Variants of a minibinder against a dihydroxyacetone kinase subunit

An arginine, with a charged tip and a long stem that other side chains can lean on, stood beside a patch of nonpolar residues and glycines on the target, the putative ADP-binding subunit of dihydroxyacetone kinase. All structures were predicted, and the changes in binding came from a computational model's assessment of those interfaces, not from measurement.

Target sequence: MNTTQFTACLQHVAQGMIASEPRLTALDQVIGDGDHGIGIKRGFTALQTLLSAPEFSPADIGDCLLQSGTRLMTSMGGASGAIFGTLFRAGGKGLAGRRELDAATLAEWLEIGMQAIHQRGGAEPGDKTMMDALAAAATRARSDTALPLSEALANCAQAAMAGAEGTSTMVARFGRAKNLGERAIGHCDPGAVSMALILQFMAEFTHSS

Starting binder, 71 residues: MDPLGSPVFRLFLSFMREEGPTTVSESVNAIFRFMLRYPYDGDDELDRIYYNLLVQLFIALDDEDDEEKRQ

The predicted pose of the binder on its target:
Amino acid sequence: MNTTQFTACLQHVAQGMIASEPRLTALDQVIGDGDHGIGIKRGFTALQTLLSAPEFSPADIGDCLLQSGTRLMTSMGGASGAIFGTLFRAGGKGLAGRRELDAATLAEWLEIGMQAIHQRGGAEPGDKTMMDALAAAATRARSDTALPLSEALANCAQAAMAGAEGTSTMVARFGRAKNLGERAIGHCDPGAVSMALILQFMAEFTHSS
Amino acid sequence: MDPLGSPVFRLFLSFMREEGPTTVSESVNAIFRFMLRYPYDGDDELDRIYYNLLVQLFIALDDEDDEEKRQ
Repeated sequence: MNTTQFTACLQHVAQGMIASEPRLTALDQVIGDGDHGIGIKRGFTALQTLLSAPEFSPADIGDCLLQSGTRLMTSMGGASGAIFGTLFRAGGKGLAGRRELDAATLAEWLEIGMQAIHQRGGAEPGDKTMMDALAAAATRARSDTALPLSEALANCAQAAMAGAEGTSTMVARFGRAKNLGERAIGHCDPGAVSMALILQFMAEFTHSS
Repeated sequence: MDPLGSPVFRLFLSFMREEGPTTVSESVNAIFRFMLRYPYDGDDELDRIYYNLLVQLFIALDDEDDEEKRQ
């Protein structure tokens, strides 16, 4: 997928994430304060505006990610803005000069983002965060670097969703959900679901284009 | 505008004093941890302005850190 196609892919992701606001708000009202979905909608609405601007002309895949991550970080707010902004910004910096996104580059992006979030914030798999979805996706994407991008995306999106569903058995280590203790069990982490949905919408784009 | 009138700004100063970063990389990491630990979601205009300035500071330091590492 070249840079123009990747821009269109992120436009599709933005539309899907905006439409997911009611689902994400409902999840967050159980274990949080109910603002995750609103933050996601605000962030991806701002991203949609950036991607649709006539002057938006990223130099490569890395630049597209970097500019997208900056817009998400400045507009989404809260911990989600810091975390998802870092996923895109760190990936953008690591992929500078890359003209194509393929299965190998997808794996690099997810690994770079995961490492940056871990190094800065200390979240690990099992902590009931978006890291539970991201780490599962990164592991699967590493295994699939020889596959077509559409298949690699479908597989890592499924892995991310399984990771997000697995958060329902966890006690939260971070954020507002930490104060619930064992009462958080039975409920998926909204940030993990958002991570899985981003990858799911990317997979959908590659299957319908 | 009095920055000490903002609870967000006072909390940030206290947090950064305790973290004691001495490099660009350490400053990036400390601000990231602040944004995770004290996520701002209130309606106070002054606090929102200062939180947005902290996000802009993070971006500037993150870009400076990347330039230093490439040199």

The binder faced that arginine, Arg120, and the nearby patch with its second and third helices and the loop between them. Each mutant was built on the best design so far, called the reference, and compared with it. Swaps came in groups, so no outcome could be assigned to one alone.

The first mutant had histidine in place of Leu36, which lay against target Ala79 and Ile83 from helix 2, and proline in place of Asp62, which formed salt bridges from helix 3 to target Arg89, Lys93 and Arg120. Predicted affinity was greatly diminished versus the reference. No reliable bound arrangement emerged. Proline probably disturbed the helix, while histidine brought polarity to a greasy contact.

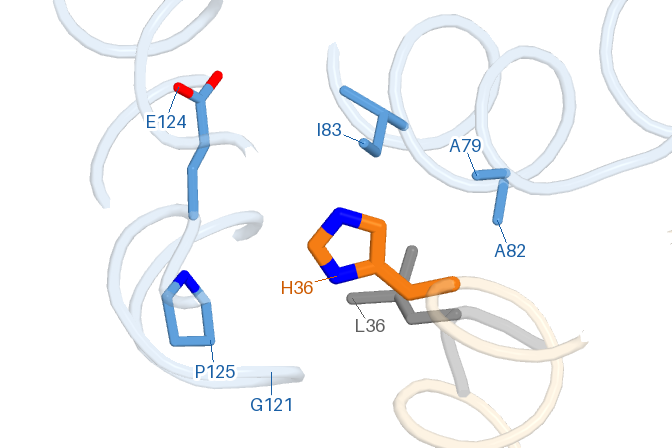
Histidine (orange) in place of Leu36 (gray), with target residues including Ala79, Ala82 and Ile83 in blue. Only one of the repeated predictions is pictured each time, with dashes for its possible hydrogen bonds; only those that persist from model to model count as bonds in the text.

Helix 3 next received glutamine in place of Tyr51, tyrosine in place of Val55 and glutamine in place of Asp66. On the target, Tyr51 had grazed Gly78, Val55 had rested on Met73 and Thr74, and Asp66 on Lys93. There was reason to expect much weaker binding. The binder could not be placed with confidence, perhaps because tyrosine overfilled the valine's space.

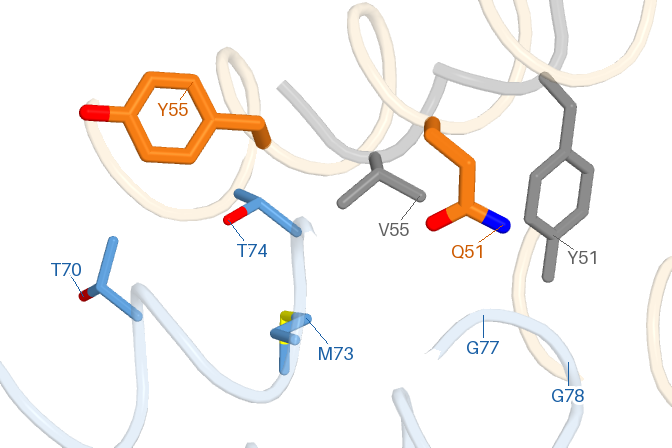
Glutamine in place of Tyr51 and tyrosine in place of Val55, overlaid on the reference pose near target Met73, Thr74 and Gly78.

Alanine went in place of Met35, which touched target Ala82, arginine in place of loop residue Asp41, near target Asp35, and leucine in place of Asp63, which paired with target Arg89 and Lys93. Relative to the reference, the modelled interaction was far weaker. Its geometry was uncertain, but losing packing and salt bridges may have outweighed any relief of charge repulsion.

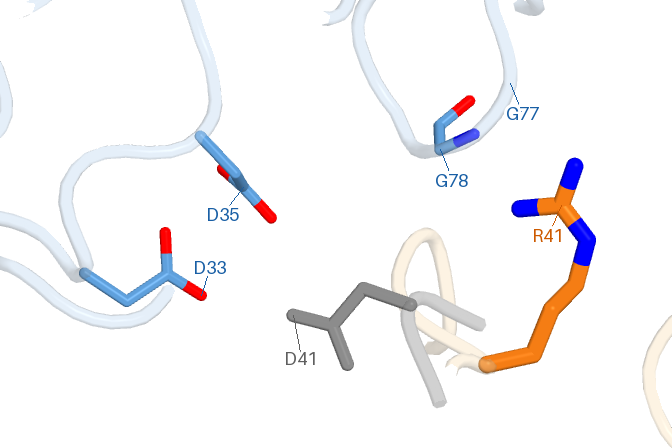
Arginine in place of Asp41, overlaid on the reference pose near target Asp33 and Asp35.

Another mutant combined aspartate in place of Asn29, tyrosine in place of Phe32, glutamate in place of Leu36 and leucine in place of Asp41. Asn29 had leaned on target Arg120, and Phe32 had nestled among target Ala82, Ile83, Thr86, Arg120 and Gly121. Due to these swaps, the predicted interaction was severely undermined. No dependable pose remained, plausibly because a hydroxyl and a charge were costly to bury on the nonpolar patch.

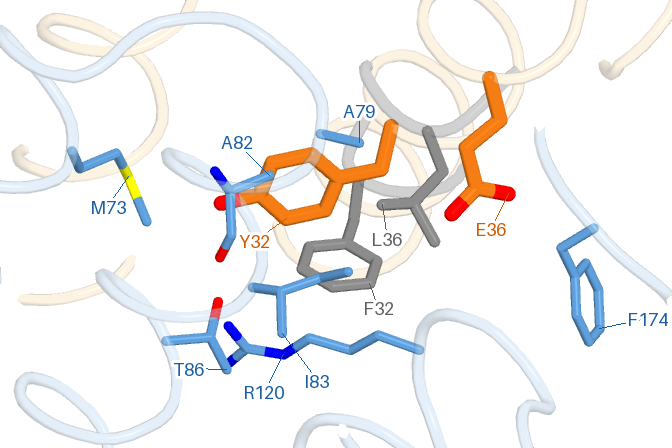
Tyrosine in place of Phe32 and glutamate in place of Leu36, overlaid on the reference pose near target Ala79, Ala82 and Ile83.

Arginine in place of Val28, proline in place of Phe32, phenylalanine in place of Arg33 and alanine in place of Gln56 were evaluated together. Unlike the well-packed Phe32, Val28 and Arg33 had only brushed target Arg120, and Gln56 target Thr74. This binder was predicted to bind far more weakly than the reference. Its placement was unresolved; proline removed the aromatic ring and probably distorted helix 2.

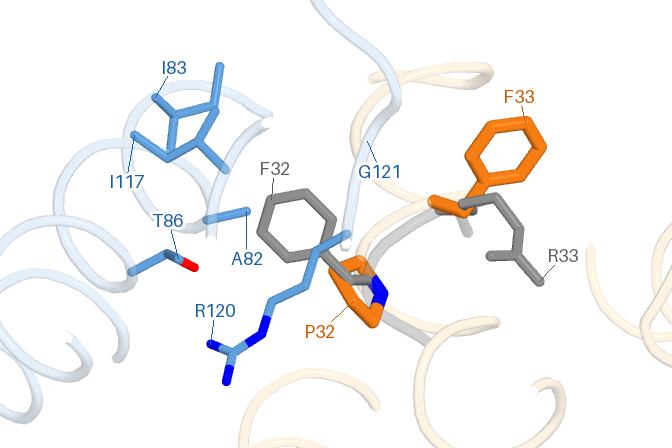
Proline in place of Phe32 and phenylalanine in place of Arg33, near target Ile83, Arg120 and Gly121.

Leucine in place of Phe32 came with aspartate in place of Arg33, leucine in place of Ile59 and glutamate in place of Asp63. Ile59, in helix 3, had touched target Met73. Owing to these swaps, the modelled complex weakened greatly. Leu59 reached target Thr70, Met73 and Arg89, and Asp33 met target Arg120, but Leu32 kept only that arginine and Glu63 had no steady partner. Even these similar side chains apparently failed to reproduce the fit of the ring and the shorter acid.

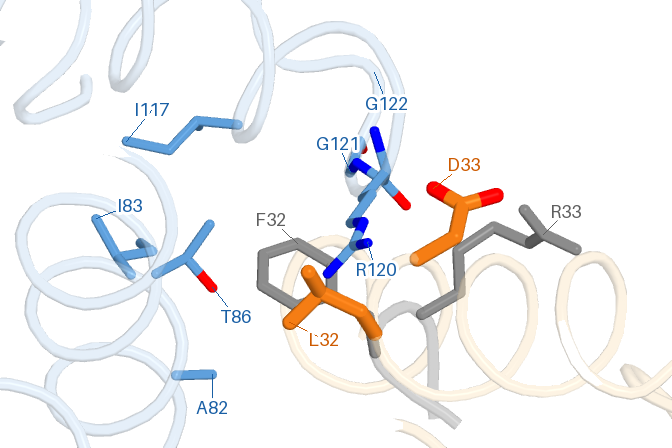
Leucine in place of Phe32 and aspartate in place of Arg33, near target Ala82, Ile83 and Arg120.

Tyrosine in place of Asn29, aspartate in place of Arg33, glutamine in place of Asp62 and serine in place of Asp66 altered residues facing target Arg89, Lys93 and Arg120. Computed affinity fell far below that of the reference. No convincing pose was found, though removing acids beside this basic cluster may have contributed.

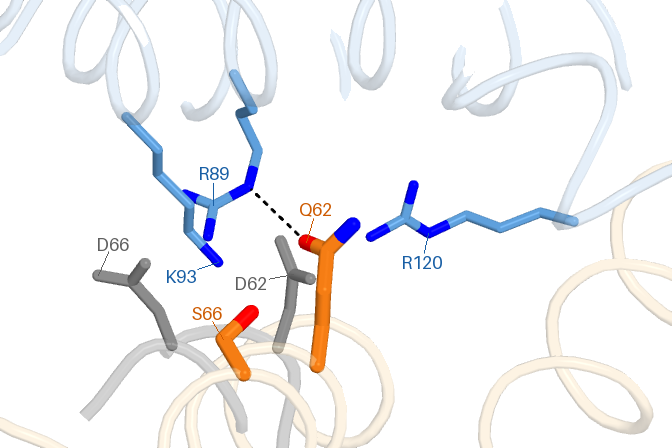
Glutamine in place of Asp62 and serine in place of Asp66, near target Arg89, Lys93 and Arg120.

Leucine went in place of Met35, serine in place of Pro39 and histidine in place of Ile59, whose respective target partners had been Ala82, Gly78 and Met73. Binding was expected to be much weaker. Leu35 kept its contact, and Ser39 skimmed target Gly175 and Arg176. His59 hydrogen-bonded to target Arg89 but left Met73, and binder Leu36 lost target Ala79. The new polar bond seemed a poor exchange for nonpolar packing.

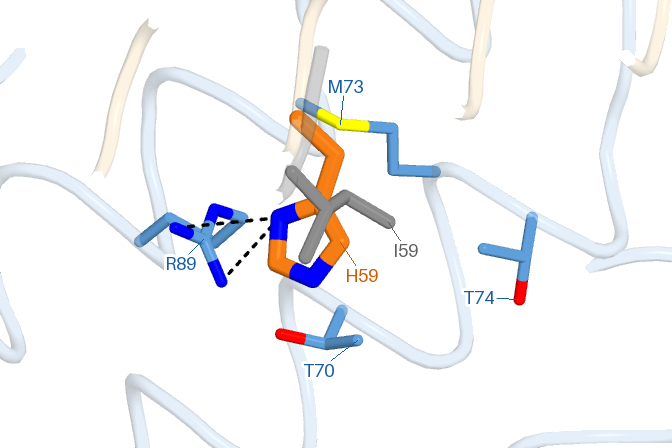
Histidine in place of Ile59, near target Thr70, Met73 and Arg89.

Methionine in place of Leu36, glutamate in place of Asp41 and threonine in place of Ile59 changed the side chains beside target Ile83, Asp35 and Met73, respectively. Relative to the reference, the predicted interaction was far weaker. Without a trustworthy pose the cause was unclear, although flexible methionine and smaller, polar threonine might both have packed less snugly.

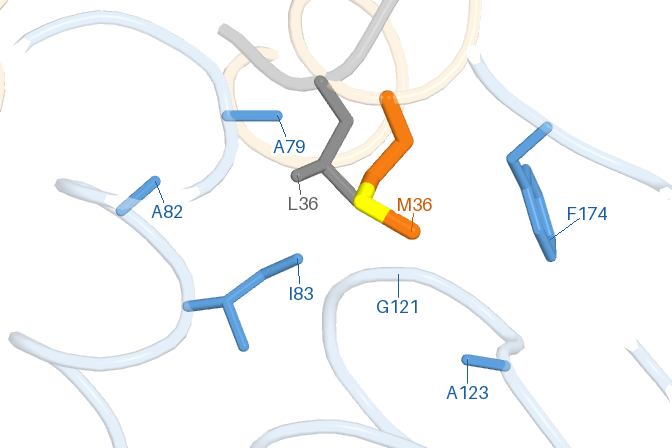
Methionine in place of Leu36, near target Ala79, Ile83 and Phe174.

Alanine in place of Pro39, which rested on target Gly78, accompanied isoleucine in place of Asp62, the salt-bridge partner of target Arg89, Lys93 and Arg120. Due to this pair, the modelled interaction was reinforced, and the mutant became the reference. Ile62 lay against target Arg120, while Ala39 only grazed target Arg176. Binder Val28 also settled against Arg120, and binder Met35 gained a backbone hydrogen bond to target Ala79. Nonpolar packing along the arginine, with these shifts, may have more than repaid the lost salt bridges.

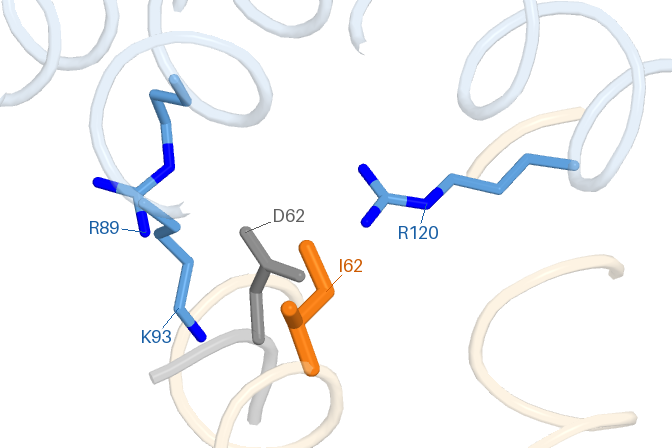
Isoleucine in place of Asp62, near target Arg89, Lys93 and Arg120.

Proline in place of Ala39, glutamate in place of Gly42 and valine in place of Ile62 were evaluated next. On the target, the loop residues had brushed Arg176 and Arg42, respectively, and the isoleucine had leaned on Arg120. This binder was predicted to bind more strongly than the reference, and all its swaps were kept. Val62 preserved the arginine contact, and Pro39 had no steady partner. Glu42 formed a salt bridge with target Arg42, a plausible source of the gain despite the like charge of target Asp35 nearby.

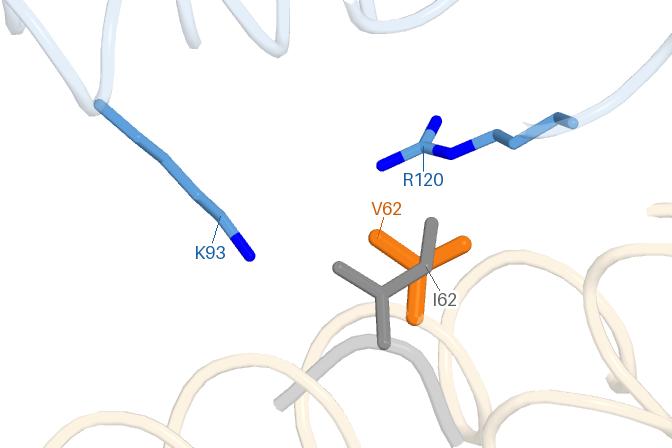
Valine in place of Ile62, near target Lys93 and Arg120.

Tryptophan in place of Val28 and isoleucine in place of Phe32 were joined by glutamine in place of Tyr40 and asparagine in place of Tyr51. Val28 had touched target Arg120, Phe32 the adjoining patch, and both tyrosines target Gly77, with Tyr51 also hydrogen-bonding to the target's Gly78 backbone. Owing to these swaps, the predicted complex weakened sharply. No pose was well supported. Stripping rings from the interface probably cost packing, and tryptophan may have crowded the arginine.

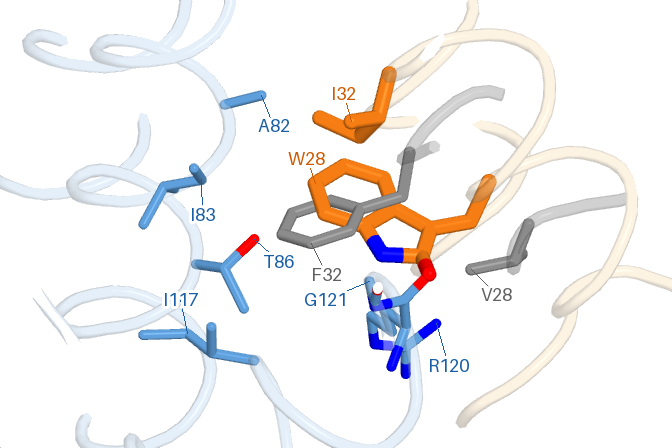
Isoleucine in place of Phe32 and tryptophan in place of Val28, near target Ile83, Ile117 and Arg120.

Alanine went in place of Val28, proline in place of Tyr40, tyrosine in place of Glu42 and leucine in place of Asn52. Their respective target partners had been Arg120, Gly77, Arg42 and, faintly, Thr74. Predicted affinity improved over the reference, and this mutant took over that role. Tyr42 lay against target Arg42 and Gly77, Leu52 against target Thr74 and Ala28 against target Arg120, while Pro40 skimmed target Gly78. Arg120 also gained a hydrogen bond from binder Asn29, packing from Phe58 and a salt bridge from Asp65. Its fuller enclosure and the added packing elsewhere may both have helped.

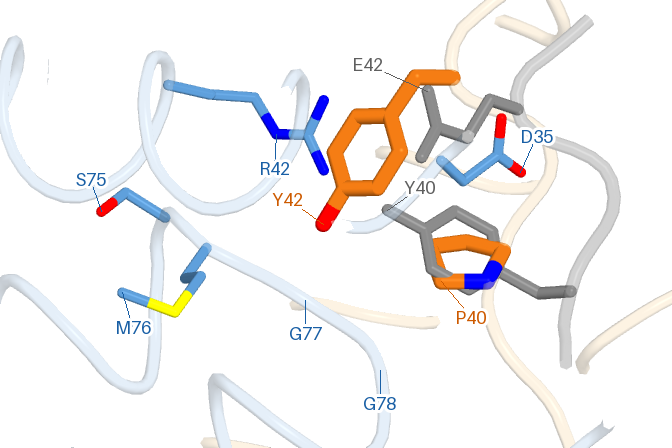
Tyrosine in place of Glu42 and proline in place of Tyr40, near target Arg42, Gly77 and Gly78.

The next mutant carried glutamate in place of Ala28, serine in place of Ile59, alanine in place of Val62 and asparagine in place of Asp65. Ile59 had touched target Met73 and Arg89, the others target Arg120. There was reason to expect far weaker binding. Glu28 paired with that arginine, but Ser59 and Ala62 hardly reached the target and Asn65 held no steady contact. The new salt bridge apparently could not offset the thinning of helix 3's contact face.

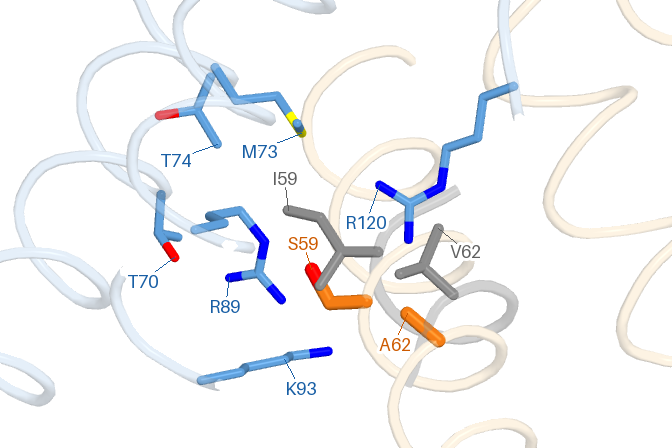
Serine in place of Ile59 and alanine in place of Val62, near target Met73, Arg89 and Arg120.

Phenylalanine in place of Asn29, which hydrogen-bonded to target Arg120, came with serine in place of Val55 and asparagine in place of Phe58, both of which had covered target Met73. Relative to the reference, the computed interaction was much weaker. The binder found no reliable position, possibly because small polar residues left the methionine poorly covered.

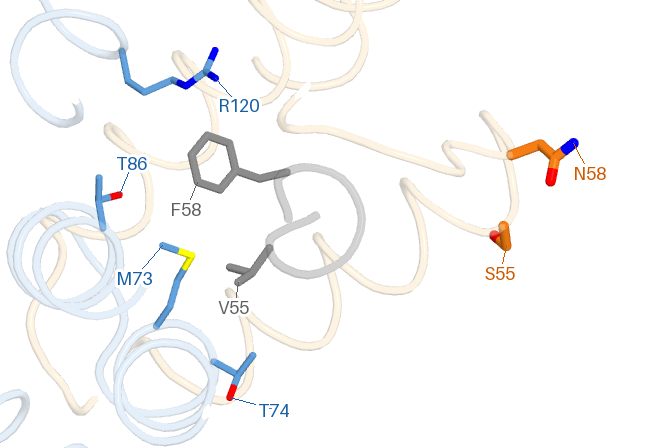
Asparagine in place of Phe58 and serine in place of Val55, overlaid on the reference pose near target Met73, Thr74 and Arg120.

Serine went in place of Pro39, glutamate in place of Tyr42 and alanine in place of Leu46. Pro39 had grazed target Gly78, Tyr42 had rested on target Arg42 and Gly77, and Leu46 had no lasting target contact. The predicted interaction was essentially undisturbed, and the reference was kept. Ser39 and Ala46 remained peripheral, while Glu42 formed a salt bridge with target Arg42, suggesting that charge pairing could stand in for the ring.

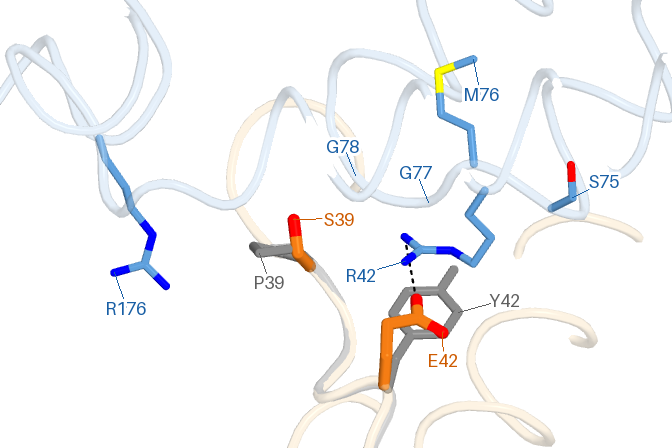
Glutamate in place of Tyr42 and serine in place of Pro39, near target Arg42, Gly77 and Gly78.

Glutamine in place of Ala28, phenylalanine in place of Tyr42, alanine in place of Val62 and asparagine in place of Asp63 were evaluated together. On the target, Ala28 and Val62 had touched Arg120, Tyr42 had met Arg42 and Gly77, and Asp63 had bridged Arg89 and Lys93. This binder was predicted to bind far more weakly than the reference. Phe42 kept only target Arg42, and Ala62 made little contact. Gln28 and Asn63 hydrogen-bonded to target Arg120 and Arg89, respectively, but binder Asp65 and Asp66 lost their salt bridges to Arg120. A looser hold on the basic cluster seemed a likely cause.

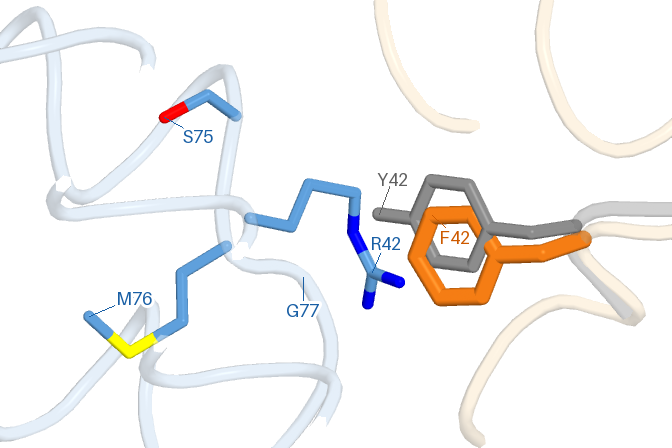
Phenylalanine in place of Tyr42, near target Arg42 and Gly77.

Threonine in place of Pro40, which brushed target Gly78, was paired with glutamine in place of Ile59, which lay on target Met73 and Arg89. Owing to these swaps, the modelled complex weakened greatly. Gln59 kept the same neighbours and Thr40 stayed marginal, so their contacts explained little. Binder Val55 lost target Thr74 and binder Asp66 its salt bridge to target Arg120, perhaps reflecting a shift of helix 3.

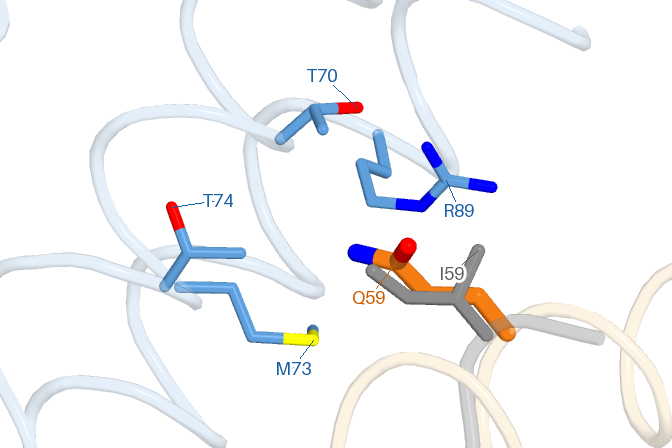
Glutamine in place of Ile59, near target Met73, Thr74 and Arg89.

The best design overall had alanine in place of Val28, proline in place of Tyr40, tyrosine in place of Gly42, leucine in place of Asn52 and valine in place of Asp62. Its interface was modelled with confidence, and it was predicted to bind far better than the start.

Final binder: MDPLGSPVFRLFLSFMREEGPTTVSESANAIFRFMLRYPPDYDDELDRIYYLLLVQLFIALVDEDDEEKRQ

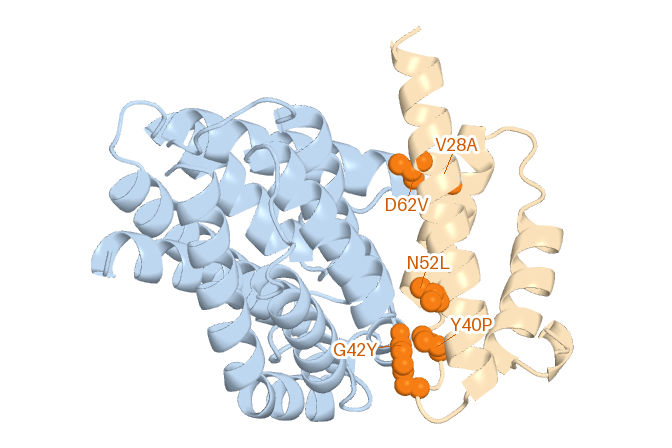
The whole final complex, with the target pale blue, the binder pale orange and the side chains that differ from the start as orange spheres.

Taken together, the predictions favored a closely fitted nonpolar centre. Binder Phe32 and Leu36 covered the target patch around Ala79, Ala82 and Ile83, with Met35 alongside, while binder Val55, Phe58 and Ile59 gathered on target Met73. Against target Arg120 they favored a branched nonpolar residue, valine or isoleucine, at binder position 62, with a hydrogen bond from Asn29 in the best design. The binder acids Asp63, Asp65 and Asp66 supplied salt bridges to the target's basic cluster. In the binder loop, either tyrosine or glutamate at position 42 suited target Arg42, and position 39 appeared tolerant.

With the caution that no swap was tested alone, the predictions argued against proline within the contact helices, polar residues on the nonpolar patches, shrinking position 62 to alanine, and giving up Asp63. Even conservative replacements for Phe32, Leu36 or Ile59 appeared only in mutants with much weaker predicted binding, suggesting that this target needed the shapes of those side chains as well as their greasiness.